Minibinder replacements against alkyl hydroperoxide reductase C

The target was alkyl hydroperoxide reductase C.

Target sequence: MPLLTIGDQFPAYQLTALIGGDLSKVDAKQPGDYFTTITSDEHPGKWRVVFFWPKDFTFVCPTEIAAFSKLNDEFEDRDAQILGVSIDSEFAHFQWRAQHNDLKTLPFPMLSDIKRELSQAAGVLNADGVADRVTFIVDPNNEIQFVSATAGSVGRNVDEVLRVLDALQSDELCACNWRKGDPTLDAGELLKASA

Starting minibinder: GYYLEDYYISEIEREYAKEEAKDVLMFILFYYGDVSDYDYDEFKQVFGKGSQDYYTDEEIKVAFEFFQEFREEYKKNQ

Co-folded model of the target and the binder:
């Protein structure tokens, strides 16, 4: 499958996930209480920031995931759900979060695409059988509004994802390097000024 | 590359079941500190409802067979 792009519908999914939140505070009656099913219909009316990484227990990926974690409240304030995806099992996700100080309290779920169905449908599955580092912003109509993909060893800029979400939600003309709080462009005023 | 959807038809799917079995062993060790004689029903319950809906019984059974092998190897090295 080719990498999906702006204007495409994001693929349907039904995946096992490690729950978000401080795992030490979960009242787990059984080991399976840490895991749930997450589906593509589960966030009605919300934006989704769906980001993929190749494998758990690597060096670059935890810095990216921790950066998303640090900004989670900002995404929530904008009605956006962050969803992390890799081909690792939910058990690998649990062990990684339990062992990594920056991931222990991760506030969003980690989805387990172990059968590669979502990664393949989104066009992010590579020849090594793992997901590339790709980030999607998906609007409430299930339409992709942003795609970012980088080669192997380069970590994502999560602040850029948030900046783009702000610009998309403003529904205004946003100039180069625009950040929330900057003035937006008014085509009528600009045409007057240039005359 | 694409890969097959059915874990128990291909070598790739069997390899995923093997890796998952290792993950479950490490999870049980971390969470309980004990890898005692989990039978299949107890092993299956570790997966939770979401995982059981996602995997077939055959896939979980193959993972359990690898889990038994890895658990015996772990006990020998203690």
């Amino acid at each position: 499958m080719p990498l999906l792009t702006i204007g495409d519908q994001f693929p349907a999914y039904q995946l096992t996930a490690l729950i978000g939140g401080d795992l030490s505070k979960v009242d787990a009656k059984q080991p399976g209480d840490y895991f749930t099913t997450i589906t593509s219909d589960e966030h009605p009316g919300k934006w989704r920031v769906v980001f993929f990484w190749p494998k758990d227990f690597t060096f670059v990926c935890p810095t990216e995931i921790a950066a998303f974690s640090k900004l989670n409240d900002e995404f929530e304030d904008r009605d956006a759900q962050i969803l992390g995806v890799s081909i690792d099992s939910e058990f690998a996700h649990f062990q990684w979060r339990a062992q990594h100080n920056d991931l222990k309290t991760l506030p969003f779920p980690m989805l387990s695409d172990i059968k590669r169905e979502l990664s393949q449908a989104a066009g992010v599955l590579n020849a090594d059988g793992v997901a590339d580092r790709v980030t999607f912003i998906v609007d409430p109509n299930n339409e992709i509004q942003f795609v970012s993909a980088t080669a192997g060893s380069v970590g994502r800029n999560v602040d850029e994802v948030l900046r783009v979400l702000d610009a998309l939600q403003s529904d205004e003309l946003c100039a180069c390097n625009w950040r929330k709080g900057d003035p937006t462009l008014d085509a009528g005023e600009l045409l007057k000024a240039s005359a | 590359g694409y890969y097959l959807e059915d874990y128990y038809i291909s070598e790739i799917e069997r390899e995923y079941a093997k890796e998952e079995a290792k993950d479950v062993l490490m999870f049980i060790l971390f969470y309980y500190g004990d890898v005692s004689d989990y039978d299949y029903d107890e092993f299956k319950q570790v997966f939770g409802k979401g995982s059981q809906d996602y995997y077939t019984d055959e896939e979980i059974k193959v993972a359990f067979e690898f889990f038994q092998e890895f658990r015996e190897e772990y006990k020998k090295n203690q």

All structures and binding effects here were computed, and would need experiments to confirm them.

The first mutant changed binder phenylalanine 30 to threonine in helix 1, where the ring had rested against target Phe94, Gln95 and Ala98. Taken on its own, the replacement appeared neutral for predicted binding, and the starting design remained the parent. Thr30 touched only Gln95, but formed a hydrogen bond with it that may have offset the lost packing.

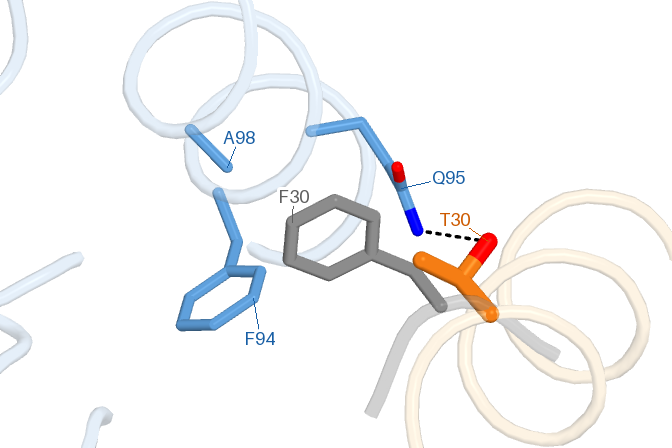
Phenylalanine 30 to threonine, with the old side chain gray, the new one orange, and target Phe94, Gln95 and Ala98 blue. Only one of the repeated predictions is pictured each time, with dashes for its possible hydrogen bonds; some don't hold up in repeat predictions, and the text doesn't count them.

The next mutant combined tyrosine 3 to serine with tyrosine 31 to valine. Tyr3 lay in a loop with no lasting target contact, while Tyr31 in helix 1 lay against target Tyr34 and hydrogen-bonded to it. From what the model said, the pair likely had no effect on binding, and it was not kept. Ser3 stayed free, Val31 met target Phe94, and binder Phe27 picked up Tyr34, perhaps an even exchange.

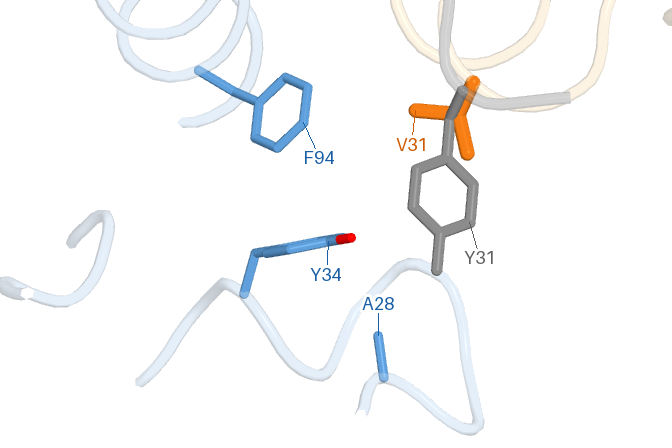
Tyrosine 31 to valine, with target Ala28, Tyr34 and Phe94.

Glutamate 5 to isoleucine altered a binder loop residue that had no regular partner on the target. Seemingly, this mutant's predicted affinity was far lower than the parent's, and it was dropped. The model could not place it reliably on the target, and the contacts did not explain the loss.

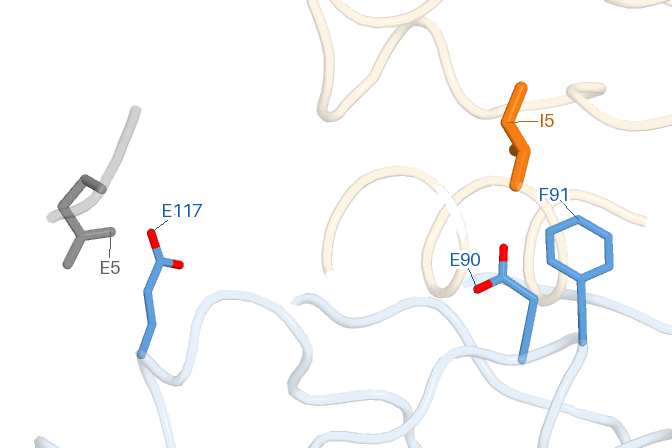
Glutamate 5 to isoleucine, overlaid on the parent's pose, with target Glu90, Phe91 and Glu117.

Glutamate 20 to glycine and tyrosine 32 to tryptophan came together in binder helix 1. Glu20 had touched target Phe91, close to the like charge of target Glu90, and Tyr32 had leaned on target Pro31. Under these replacements, modelled binding was worse, and the parent stayed. No dependable bound structure emerged. Glycine may have loosened the helix, or tryptophan may have been too bulky, but the two were not separated.

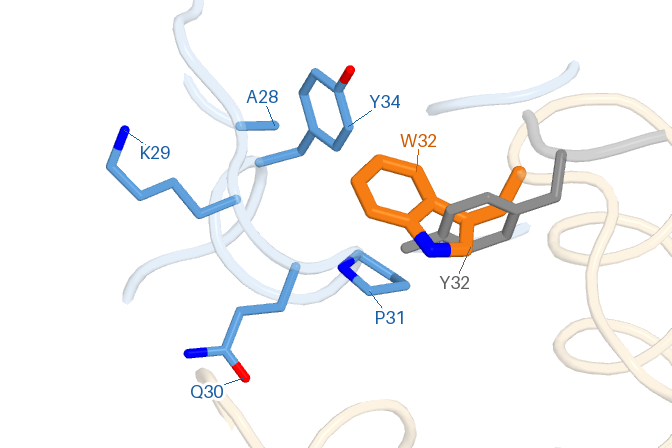
Tyrosine 32 to tryptophan, with target Gln30, Pro31 and Tyr34.

Tyrosine 16 to histidine was paired with phenylalanine 27 to asparagine, also in helix 1. Tyr16 had contacted target Arg116, and Phe27 had sat among target Pro31, Phe35, Phe91 and Phe94. The pair was predicted to disfavor complex formation strongly and was discarded. Its placement was uncertain. A small polar amide probably suited that hydrophobic pocket poorly, although His16 could have contributed.

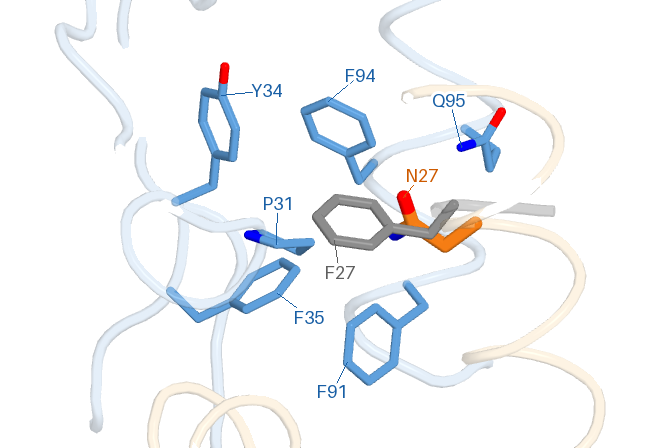
Phenylalanine 27 to asparagine, with target Pro31, Phe35, Phe91 and Phe94.

Another mutant carried tyrosine 2 to glycine, at a loop position off the interface, and phenylalanine 27 to histidine, in the same pocket. Per the model, binding moved downward relative to the parent, which was retained. Gly2 made no lasting contact. His27 still touched the target's phenylalanines and hydrogen-bonded to the backbone of target Pro31. That bond may not have repaid the cost of burying a polar ring, though an effect of Gly2 was not excluded.

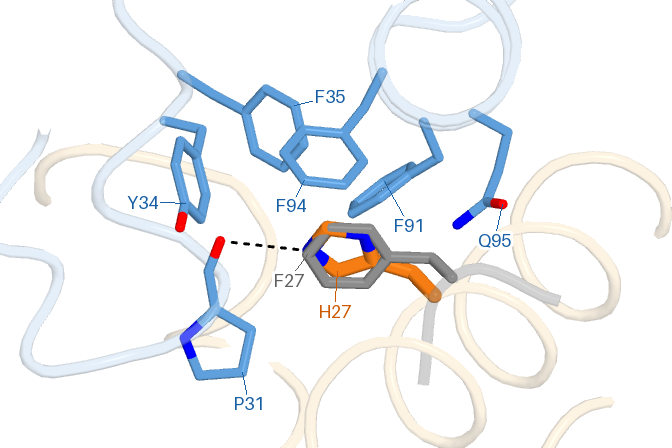
Phenylalanine 27 to histidine, with target Pro31, Phe35, Phe91 and Phe94.

Valine 24 to alanine shortened a helix 1 side chain that had rested on target Phe91. By itself, the replacement appeared to favor binding in the model, and this mutant became the parent. Ala24 still touched Phe91, and binder Asp23 now reached the ring too. Alanine may have let the helix settle closer, and it is also a better helix former than valine.

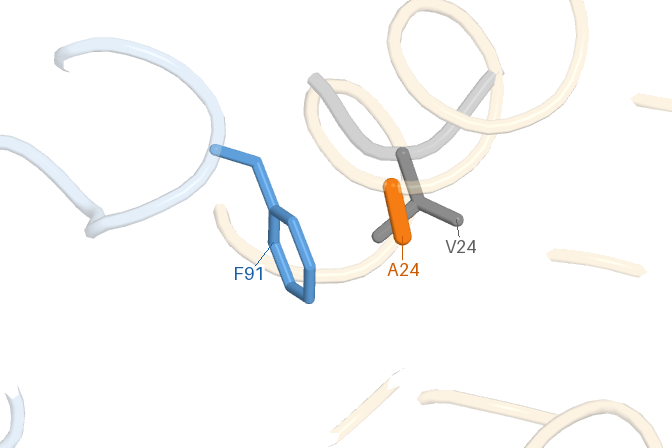
Valine 24 to alanine, with target Phe91.

Glutamate 20 to arginine was then combined with phenylalanine 47 to lysine in helix 2. Both old residues had touched target Phe91, with Glu20 near target Glu90. The model indicated that the pair likely enhanced binding, and both were carried forward. Arg20 formed a salt bridge with Glu90 and lay against target Ser89 and Phe91, while Lys47 held no steady contact. Binder Asp23 also gained target Ala92, and binder Tyr31 gained target Gln30. Turning charge repulsion into attraction was the plausible reason, although neither replacement was tested alone.

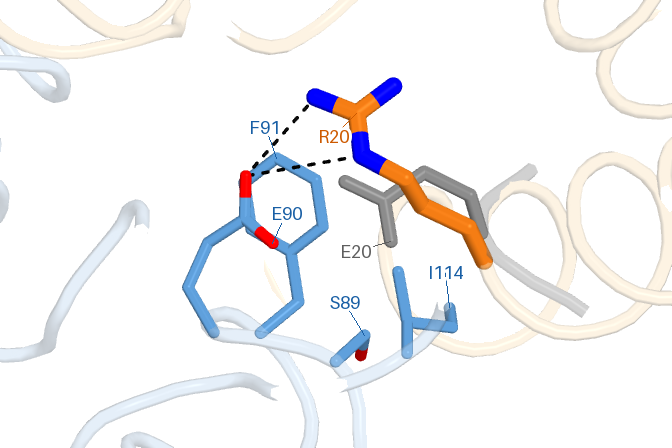
Glutamate 20 to arginine, with target Ser89, Glu90, Phe91 and Ile114.

Lysine 49 to threonine changed a binder loop residue that had only grazed target Gly32, Phe35 and Thr36. The mutant's computed affinity seemed far lower than the parent's, and it was set aside. Thr49 settled against Gly32, and binder Tyr55 shifted its packing from target Glu90 to Lys115. These small shifts did not account for so large a loss, though a branched side chain might have strained the loop.

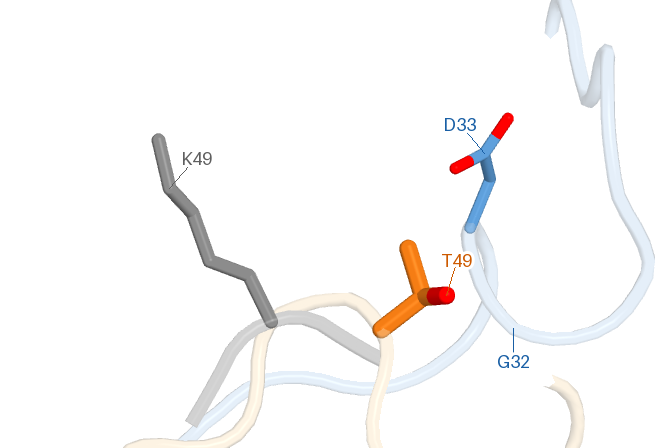
Lysine 49 to threonine, with target Gly32 and Asp33.

Tyrosine 54 to glutamine lay further along that loop. The tyrosine had contacted target Leu15, Thr16, Ile114 and Lys115, with its backbone hydrogen-bonded to Lys115. Under this replacement, predicted binding was essentially unaffected, and the parent stood. Gln54 kept Leu15 and the backbone bond, and added hydrogen bonds to Thr16 and the backbone of target Ser112. Polar contacts apparently made up for the missing ring.

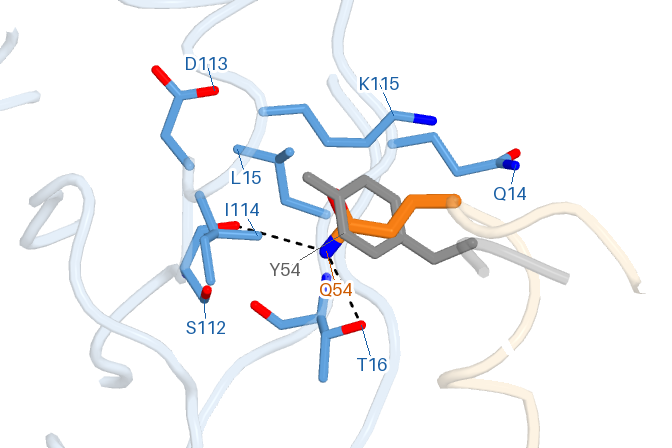
Tyrosine 54 to glutamine, with target Leu15, Thr16, Ser112 and Lys115.

A triple mutant carried alanine 24 to phenylalanine, methionine 26 to serine and glycine 48 to leucine. Ala24 had touched target Phe91, the backbone of Met26 in helix 1 had bonded to target Gln95, and loop residue Gly48 had brushed target Gly32 and Phe35. The set likely disfavored complex formation, as modelled, and was not adopted. Phe24 and Ser26 kept those contacts, while Leu48 had none. Binder Phe30 gained target Ala98, but binder Tyr31 and Tyr55 lost their packing against target Gln30 and Glu90, respectively. Crowding at position 24 and loss of a flexible glycine were both possible causes.

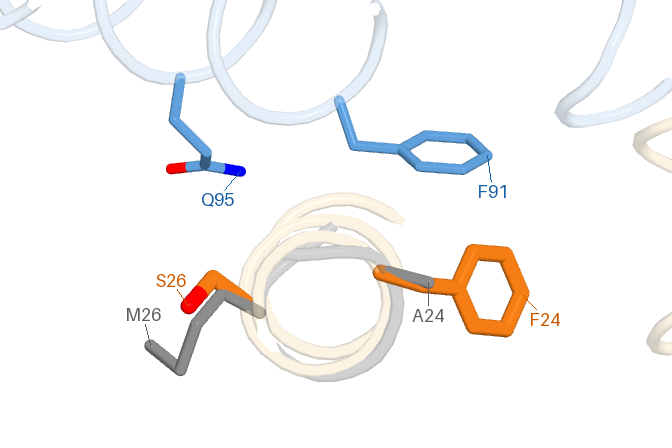
Methionine 26 to serine and alanine 24 to phenylalanine, with target Phe91 and Gln95.

Tyrosine 31 to valine and tyrosine 54 to glutamine returned alongside tyrosine 32 to leucine. In this parent, Tyr31 touched target Gln30, Pro31 and Tyr34 and bonded to the backbone of target Ala28. Tyr32 rested on Pro31, and Tyr54 still lay against target Leu15, Thr16, Ile114 and Lys115. Taken together, the replacements appeared to favor predicted binding, and all three entered the parent. Val31 and Leu32 both met Pro31, Val31 also reached target Phe94, and Gln54 bonded to the backbone of target Ser112 while keeping Leu15 and its backbone bond to Lys115. Binder Phe30 gained target Gln95 and Ala98, while binder Asp23 and Tyr55 lost packing against target Ala92 and Glu90, respectively. Aliphatic side chains may have fitted better around Pro31. Since the earlier Val31 and Gln54 mutants were neutral, the gain could have come from Leu32 or from the combination in this parent.

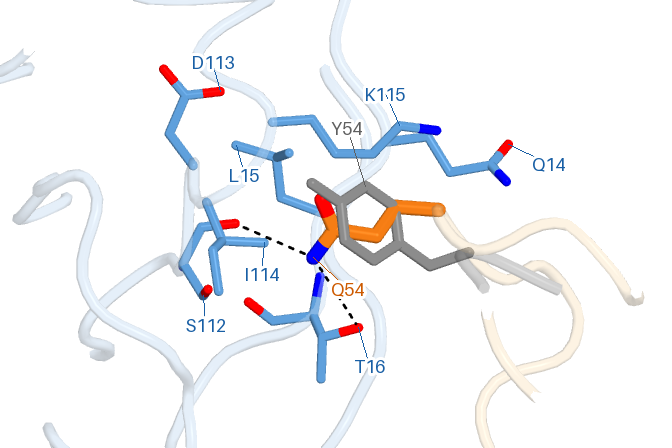
Tyrosine 54 to glutamine in the triple mutant, with target Leu15, Ser112 and Lys115.

Methionine 26 to asparagine revisited the binder residue whose backbone bonded to target Gln95. According to the model, it likely had no effect on binding, and it was not kept. The bond persisted, as it had with serine, presumably because it needed no particular side chain. Binder Tyr55 also gained contact with target Lys115.

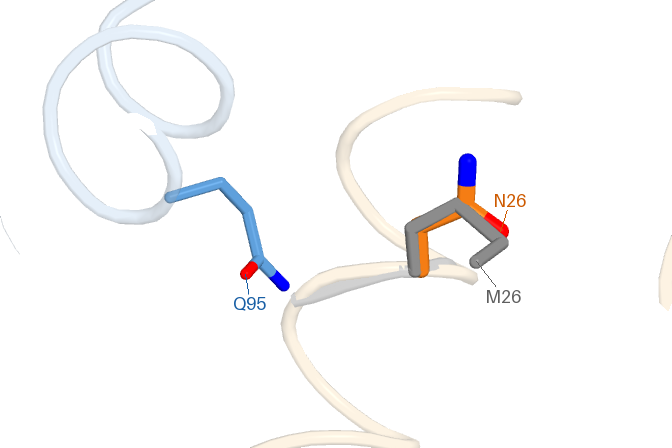
Methionine 26 to asparagine, with target Gln95.

Glutamate 19 to aspartate and arginine 20 to valine, in helix 1, were joined by tyrosine 38 to serine in a loop. Glu19 had sat near the like charge of target Asp88, Arg20 had paired with target Glu90 and touched Phe91, and Tyr38 had skimmed target Pro31. Seemingly, predicted affinity was far lower than the parent's, and the mutant was dropped. Asp19 and Ser38 held no contacts, and Val20 touched target Phe91 and Ile114. Binder Lys47 took up a salt bridge with Glu90 and touched Phe91, and the binder's Gly50 backbone bonded to target Thr37, but binder Tyr55 lost its hydrogen bond to Glu90. Losing the arginine's salt bridge was a likely contributor, though it was not isolated.

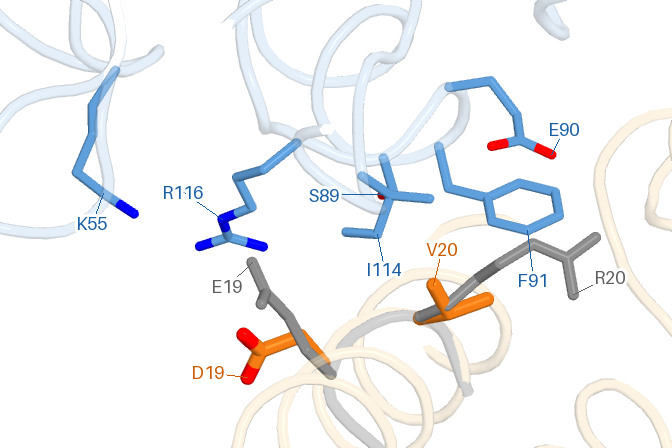
Arginine 20 to valine and glutamate 19 to aspartate, with target Glu90, Phe91, Ile114 and Arg116.

Tyrosine 38 to isoleucine, glutamine 52 to asparagine and aspartate 53 to leucine all fell in binder loops. Tyr38 had scarcely reached target Pro31, Gln52 had touched target Gln14, and the backbones of Gln52 and Asp53 had bonded to target Thr37 and Gln14, respectively. Under these replacements, modelled binding was about the same, and the parent stayed. Ile38 and Asn52 made no lasting contact, while Leu53 lay against Gln14 and Thr37. The backbones of binder Lys49 and Gly50 now bonded to Thr37, and binder Tyr55 lost its bond to target Glu90. The loop seemed to have traded contacts of similar worth.

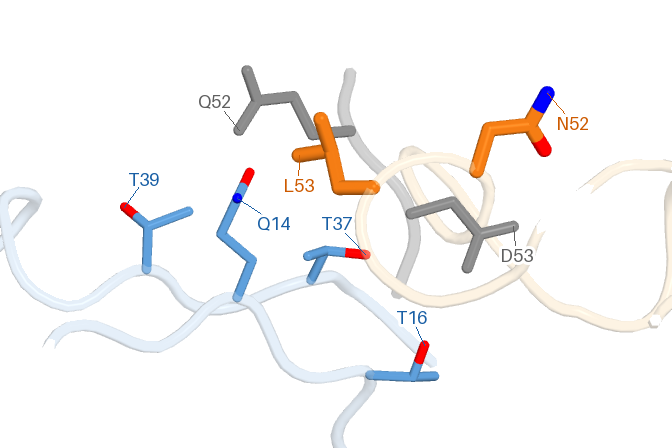
Aspartate 53 to leucine and glutamine 52 to asparagine, with target Gln14, Thr16, Thr37 and Thr39.

The best design overall carried Arg20, Ala24, Val31, Leu32, Lys47 and Gln54. It was predicted to bind far better than the starting design, and its interface was modelled with confidence.

Final minibinder: GYYLEDYYISEIEREYAKERAKDALMFILFVLGDVSDYDYDEFKQVKGKGSQDQYTDEEIKVAFEFFQEFREEYKKNQ

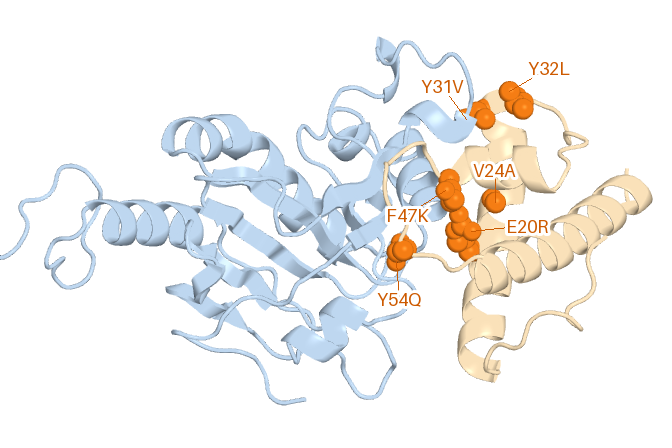
The final complex, with the target pale blue, the binder pale orange and the side chains that differ from the start as orange spheres.

The predictions favored a helix covering the target's hydrophobic patch around Pro31, Phe35, Phe91 and Phe94. On the binder, that meant a nonpolar aromatic ring at position 27, a small residue at 24 against target Phe91, and a long positive side chain at 20 beside target Glu90. Aliphatic residues at 31 and 32 were favored in combination with glutamine at 54. Binder Tyr16, Asp23, Tyr55 and Glu59 supplied further contacts around target Ser89, Glu90 and Ile114 to Arg116, while binder positions 26, 30 and 54 tolerated polar replacements.

The predictions went against mutants with polar residues at 27, glycine or valine at 20, or bulkier rings at 24 or 32, although each of these came with other replacements. The clearest things to avoid were isoleucine at 5 and threonine at 49, each of which sharply lowered predicted binding on its own, at loop positions that had made little or no contact with the target.